Client: The target is a DUF5655 domain-containing protein from Eubacteriales: MDQEKLDLFFAKKPQLKSLFLTLDGMLRQRYGSLFFKVQKSQISFCDPRPFCWVWLPIRDGIKGRPEEYLVVSFGLDHEIRHSRLIEAVEPYPGRWTHHTIVSKETELDEELMGWILEAHEWMVNK

The starting nanobody, numbered sequentially, is: QVQLQESGGGLVQPGGSLRLSCAASGTNLGVNSTGWYRQAPGKERELVASIGRAGFPEYAESVEGRFTISRDNVKNTLYLQMNSLKPEDTAMYYCRDFVGRSWGQGTQVTVSS

Backbone model:
Amino acid sequence: MDQEKLDLFFAKKPQLKSLFLTLDGMLRQRYGSLFFKVQKSQISFCDPRPFCWVWLPIRDGIKGRPEEYLVVSFGLDHEIRHSRLIEAVEPYPGRWTHHTIVSKETELDEELMGWILEAHEWMVNK
Amino acid sequence: QVQLQESGGGLVQPGGSLRLSCAASGTNLGVNSTGWYRQAPGKERELVASIGRAGFPEYAESVEGRFTISRDNVKNTLYLQMNSLKPEDTAMYYCRDFVGRSWGQGTQVTVSS
């Protein structure tokens, strides 16, 4: 079921599936009860509530972006201003959704993991 | 001054579709983060969907896969396509310009048989 949904989610961009699975493996090493839910337009990492989301851009070929990439999103109670975080939105006071893109495994680094771990801590404590 | 005008609400049967529009003046929806919120009677206003300047959408879990946010920068108009509507979607729907922190007057969506 989830495997079939995962295959369909990445059907047009199968190399991005391997990048996603690398991220899943890194997070699973940290959190033994972690799981993900494959939804129509996104995949959410949960432990047990969602704290990090992965999705594919709605449109391809945007100038200034890689040909293929994941969007990785996470929430914090504050804004981080950093060049890798290409967008931050505050839809509720004190709730900031951050977006970054990942196109290769070397971008799954300690900096990104640090932000995702911070988002996990915020999810646990709220 | 910023003005936001929602339209497209109405009464619809479960499983039906509606398309909401939010026409804007005094602000540029193409360069602002914007979104749709809803408020059912006795409940707090909640985010339904937002779209940022870079075009990254966010959806509430309850509507993901059923609703689609989009905008037309030429018409300076924000849209919400609502498919597979459920009675739980009954609410007053508002658009919001995050930069100006402005709200529209709202448009009612009622899903009932």

Consultant: All structures and binding changes here are computational predictions, not observations.

Client: Binder E58 forms a salt bridge with target R95 and hydrogen-bonds to T97, binder Y59 grazes target S41, and binder F98 rests on target V89 and P91. Do E58P, Y59H and F98V together send binding up, down, or leave it flat?

Consultant: Down, by prediction. No reliable pose emerges, so the three mutations cannot be judged separately.

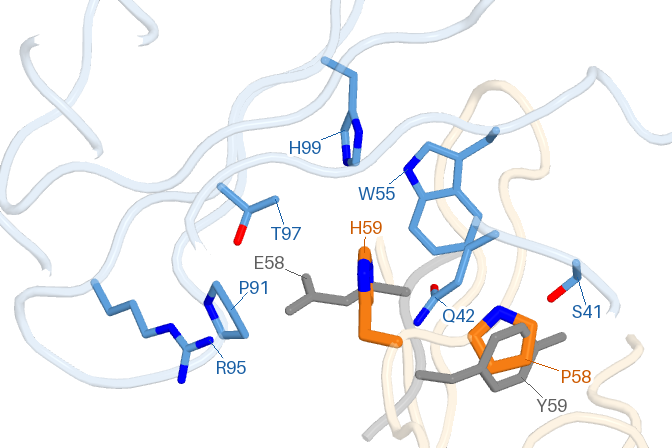
E58P and Y59H near target S41, R95 and T97, with old side chains gray, new ones orange and target residues blue. Dashes in these pictures mark polar contacts in a single prediction; the text follows the consensus of the predictions, so the two can differ.

Client: Binder G52 barely reaches target E87 and V89. Does G52L hurt binding when paired with F98Y, at the contact with target P91?

Consultant: Yes, predicted binding suffers. Both mutations add bulk near target V89, but the pose is too uncertain to show whether that matters.

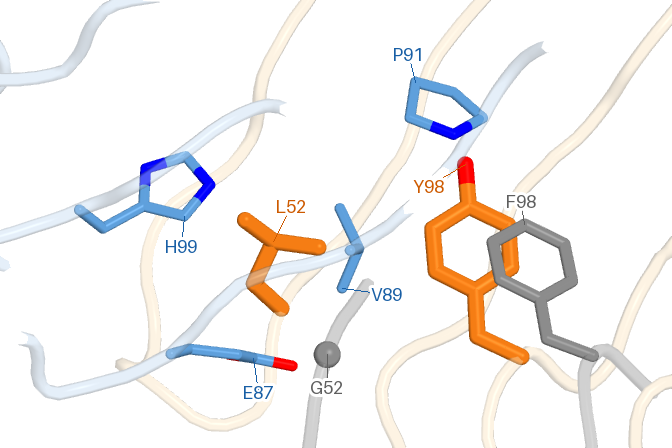
F98Y and G52L near target E87, V89 and P91.

Client: In CDR2, F56 packs against target W55, R65, V71, I86, E87 and H99. Does F56I compromise recognition?

Consultant: Yes, modelled recognition is compromised, with no dependable pose. In these surroundings, isoleucine probably cannot fill the space the ring occupies.

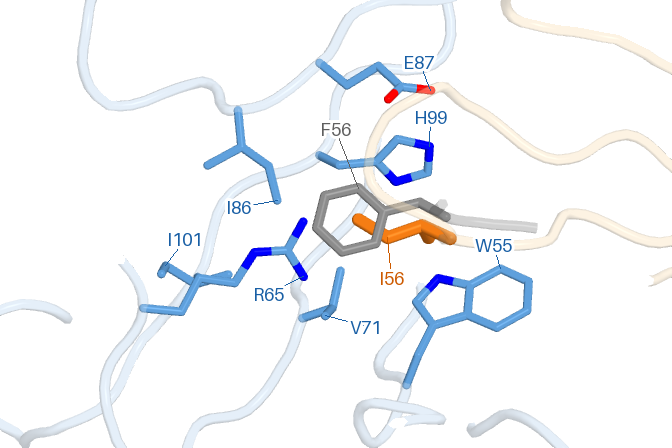
F56I among target W55, V71, I86 and H99.

Client: Binder A54 hydrogen-bonds through its backbone to target R65 and E87, and binder P57 lies against target W55 and I58. Is binding better or worse with A54I, F56I and P57I?

Consultant: Worse, the prediction says, and the placement is unclear. F56I is already unfavorable alone, so this says little about its companions.

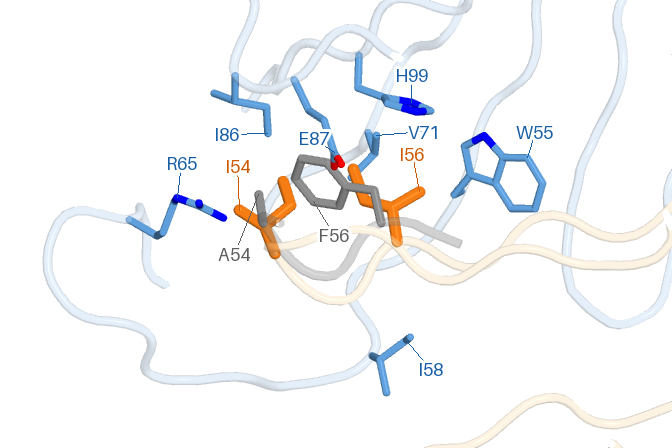
F56I and A54I near target W55, R65 and E87.

Client: Binder R96 just brushes target P91. With R96Y plus P57V, beside target W55 and I58, does the nanobody attach better?

Consultant: No, it is expected to attach less well. No trustworthy pose results, and either mutation could be responsible.

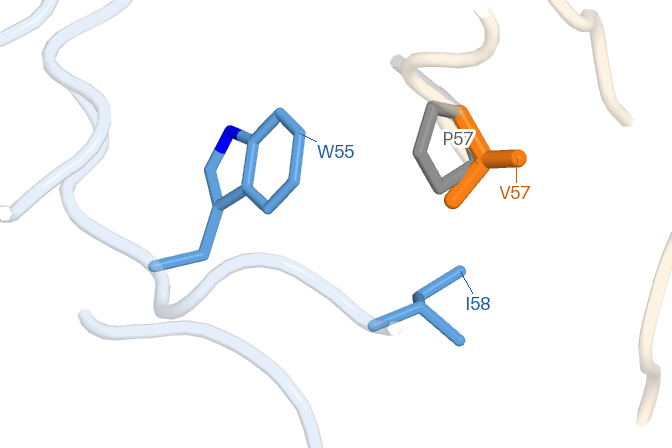
P57V, laid onto the parent's pose, beside target W55 and I58.

Client: A54 also packs against target E87. Does A54I alone retain, exceed or fall short of the parent sequence's binding?

Consultant: It falls short in the prediction, without a settled pose. A branched side chain may crowd a spot where the backbone must approach target R65 and E87.

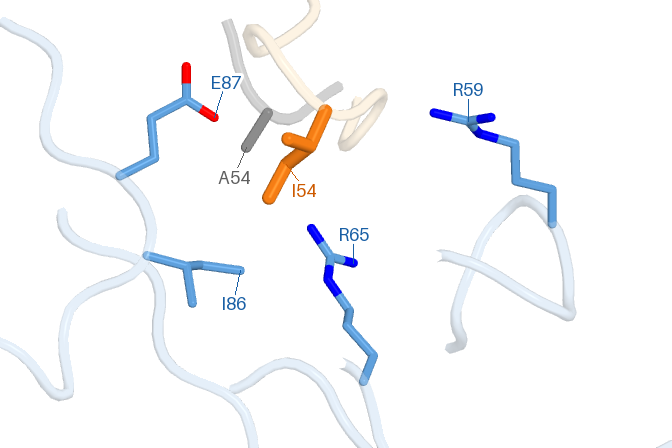
A54I near target R65, I86 and E87.

Client: And P57I alone, replacing the proline against target W55 and I58: up, down or flat?

Consultant: Up, by a large predicted margin. The isoleucine keeps the contact with target I58 but not W55, and binder F56 now also reaches target I101. Removing proline's backbone constraint may let the loop settle better while staying hydrophobic. This design becomes the parent sequence.

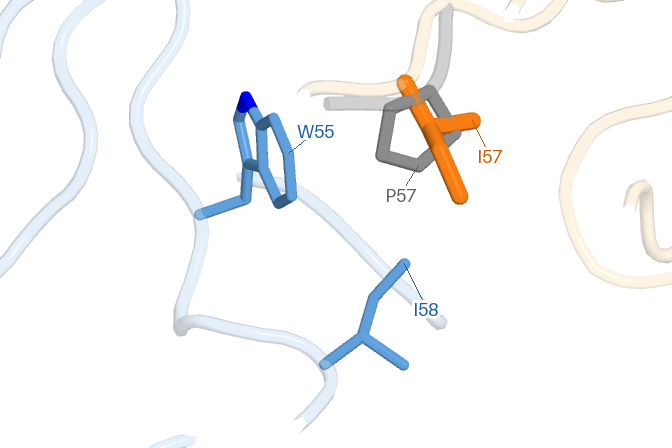
P57I beside target W55 and I58.

Client: Binder S33 and G52 lightly touch target E87, to which the backbone of binder R53 hydrogen-bonds. Do S33K, G52S and R53D hurt binding?

Consultant: Yes, predicted binding drops sharply and the pose is unresolved. Aspartate near target E87 could be repelled, though that mutation is not isolated.

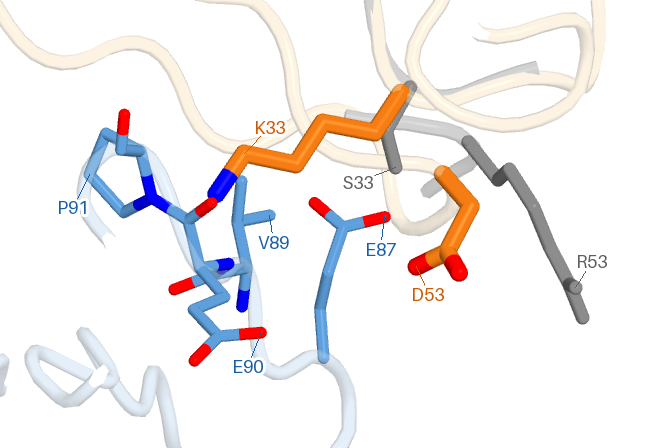
R53D and S33K, laid onto the parent's pose, near target E87 and V89.

Client: Do S33N, F56I and E58Y compromise recognition? The old residues meet target E87, the W55 pocket and R95, respectively.

Consultant: Yes, severely in the model, which finds no convincing pose. The pocket-filling ring and the salt bridge go together, so their effects cannot be separated.

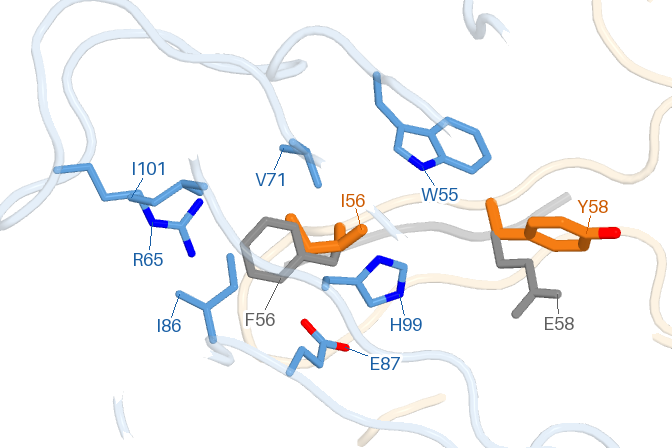
F56I and E58Y near target W55, V71 and H99.

Client: Binder G55 makes only slight contact with target E87. Better or worse after G55E?

Consultant: Worse, as computed. The glutamate merely skims target I58, R59 and I62. Binder E64 gains contact with target Q39 and binder R96 bonds to target P91's backbone, but binder E58 loses its salt bridge. Glycine may suit the shape of this turn better.

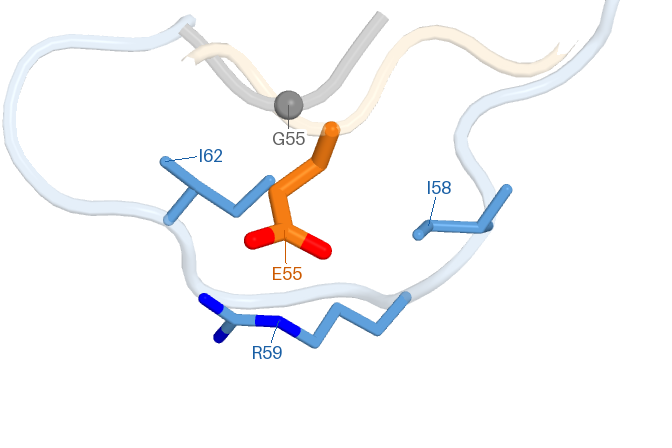
G55E near target I58, R59 and I62.

Client: Binder I57 leans on target I58, and F56 fills the pocket by target W55. Does the nanobody attach better with F56I and I57L?

Consultant: No, predicted attachment is much poorer, with no clear pose. Losing the ring could explain that, so leucine's own effect is unknown.

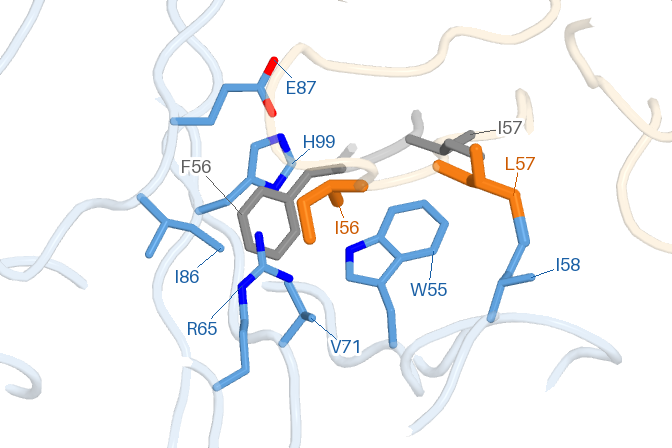
F56I and I57L near target W55, I58 and V71.

Client: Binder A54 bonds to target R65 and E87, G55 grazes target E87, and R96 grazes target E90 and P91. Does the design with A54P, G55D and R96H retain, exceed or fall short of the parent's binding?

Consultant: It falls far short in the prediction and lacks a credible pose. Proline has no backbone NH to donate and could disturb the turn, but the other mutations may contribute.

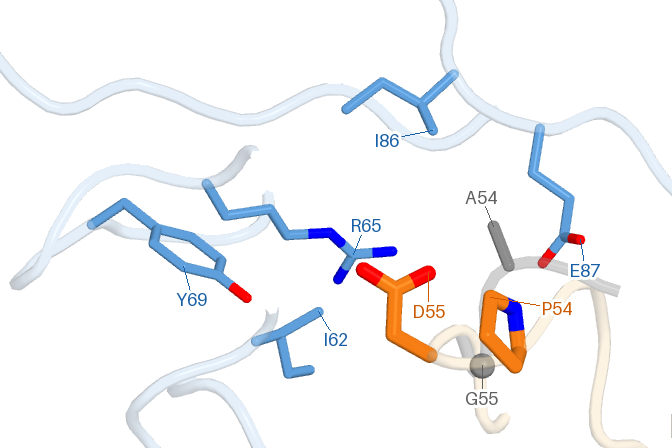
G55D and A54P, laid onto the parent's pose, near target R65 and E87.

Client: E58D shortens the acid that meets target R95 and T97. Up, down or flat?

Consultant: Down steeply, by prediction, with the pose in doubt. Aspartate may be too short for those partners, leaving a charge poorly compensated.

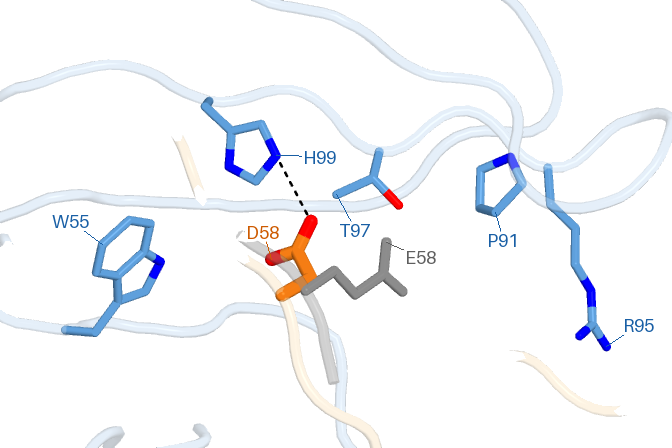
E58D near target R95 and T97.

Client: With I57 in place, F56 contacts target W55, V71, I86 and I101, among others. Does F56I alone hurt now?

Consultant: Yes, it is predicted to hurt badly, again without a firm pose. I57 apparently does not make up for the smaller side chain.

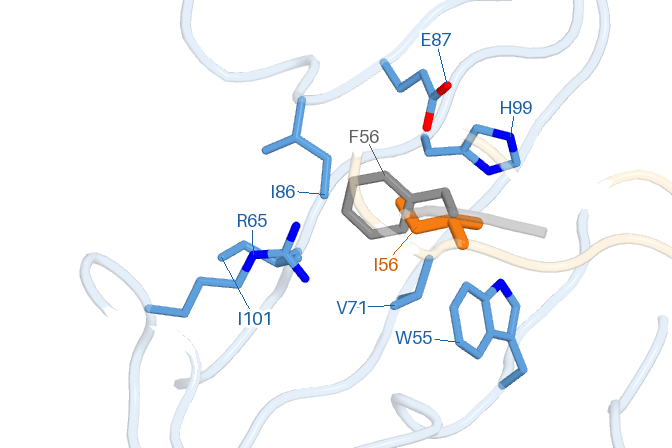
F56I among target W55, V71, H99 and I101.

Client: Do G52Y, F56I and E58H compromise recognition? G52 hardly touches target E87, F56 fills its pocket, and E58 pairs with target R95.

Consultant: No, modelled recognition improves. Binder Y52 packs against target E87, V89 and H99, I56 against target W55, V71 and H99, and H58 against target W55, giving up the salt bridge. Binder A54 moves onto target I86 and H99. The new tyrosine may compensate for the lost ring, though no mutation earns the credit alone. All three enter the parent sequence.

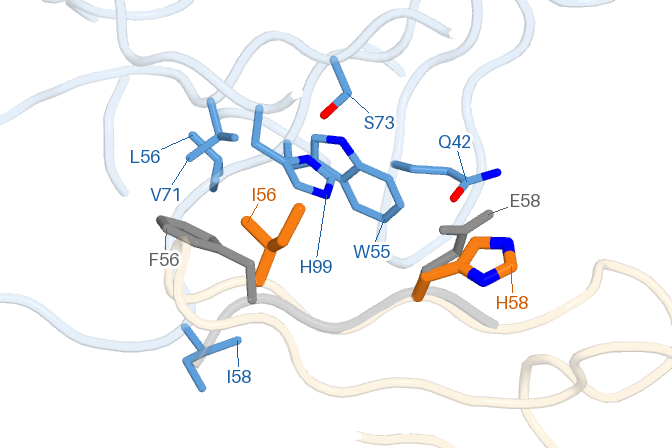
F56I and E58H, with the old binder laid onto the new pose, near target W55, V71 and H99.

Client: Binder S33 now hydrogen-bonds to target E87, R53's backbone bonds to target R65 and E87, and F98 covers target V89 and P91. Better or worse with S33I, R53Y and F98M?

Consultant: Much worse, as predicted, and the pose is unreliable. Isoleucine cannot replace serine's side-chain hydrogen bond, which is one possible cause.

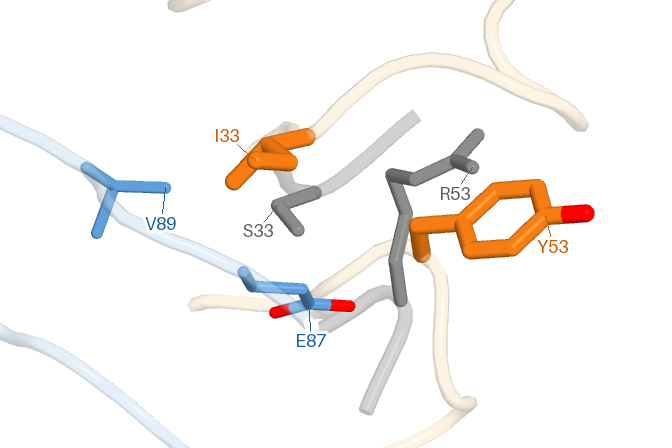
R53Y and S33I near target E87 and V89.

Client: Binder H58 rests on target W55, and F98 on target V89 and P91. Does the nanobody attach better after H58G and F98I?

Consultant: Yes, it is expected to attach better. G58 only brushes target S41, Q42 and W55, and I98 only brushes target V89, E90 and P91. However, the backbone of binder Y59 now bonds to target Q39, and binder E64 packs against it too. Less bulk may let that stretch move closer. Both mutations join the parent sequence.

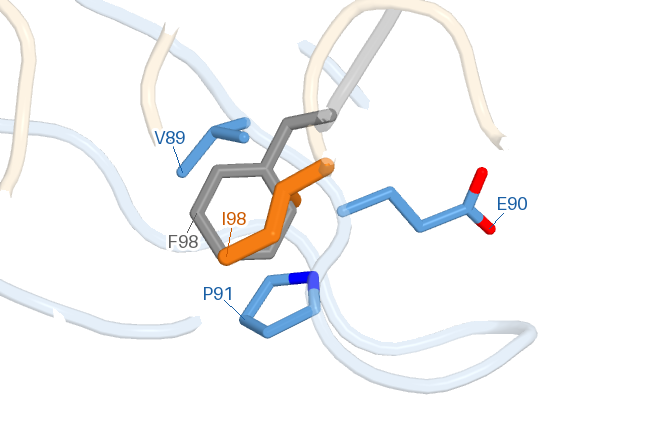
F98I near target V89, E90 and P91.

Client: Binder Y52 sits on target V89 and H99, while G58 and I98 make only those light contacts. With Y52F, G58R and I98V, is the parent's binding retained, exceeded or missed?

Consultant: Missed by a wide margin, in the prediction. R58 lies on target W55 and V98 stays peripheral. Binder F52 and I56 both lose target H99, and the new target Q39 contacts vanish. Arginine's bulk may push the surfaces apart, though it is not isolated.

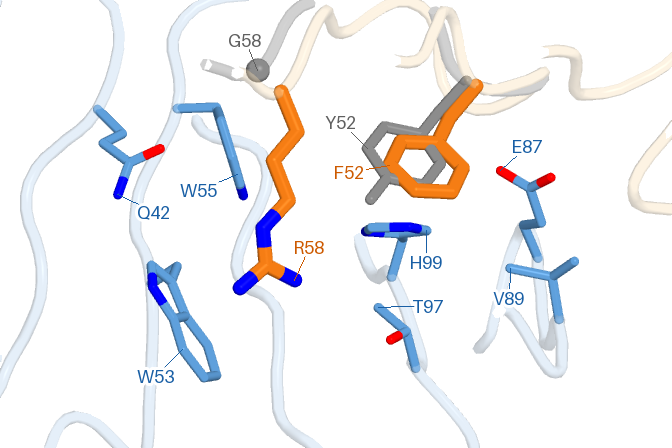
Y52F and G58R near target W55, V89 and H99.

Client: Y52F alone removes the hydroxyl from the ring against target V89 and H99. Up, down or flat?

Consultant: Flat, as computed. Phenylalanine keeps both contacts, suggesting that the ring matters more than the hydroxyl, and that the previous loss involves G58R or I98V. The parent sequence keeps Y52.

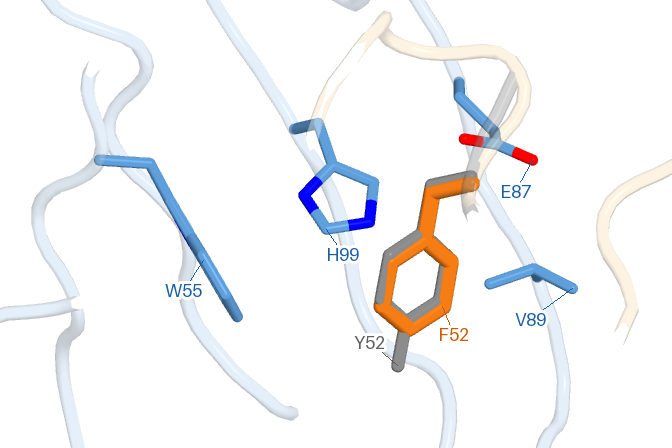
Y52F beside target V89 and H99.

Client: Which design is best overall?

Consultant: The one carrying G52Y, F56I, P57I, E58G and F98I, with a confident modelled interface and far better predicted binding than the start: QVQLQESGGGLVQPGGSLRLSCAASGTNLGVNSTGWYRQAPGKERELVASIYRAGIIGYAESVEGRFTISRDNVKNTLYLQMNSLKPEDTAMYYCRDIVGRSWGQGTQVTVSS

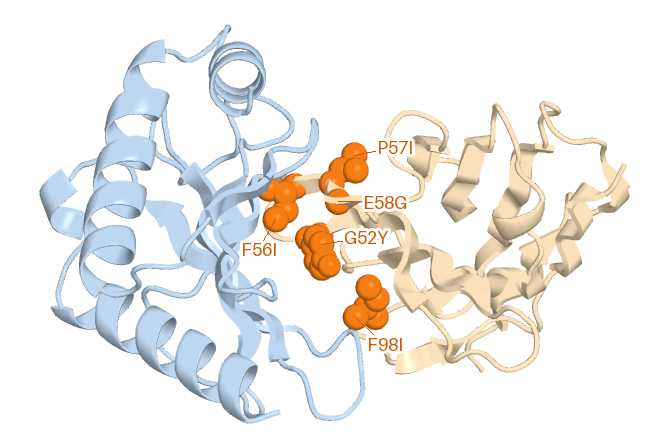
The final complex, with the target pale blue, the binder pale orange and side chains that differ from the start as orange spheres.

Client: What does this target want from a binder?

Consultant: The predictions favor a hydrophobic CDR2: an aromatic ring at 52 against target V89 and H99, isoleucine at 56 against target W55, V71 and H99, and isoleucine at 57 against target I58. They also favor small residues at 54, 55 and 58, with the backbone bonding to target R65, E87 and I58.

Polar contacts surround this core in the model. Binder S33 meets target E87, Y37 and R96 bond to target P91's backbone, E61 pairs with target K37, R101 pairs with target E90, and E64 engages target Q39, K40 and S41.

The predictions argue against isoleucine at 54, glutamate at 55, aspartate at 58, and shrinking F56 on its own, since I56 is favorable only once positions 52 and 58 change with it.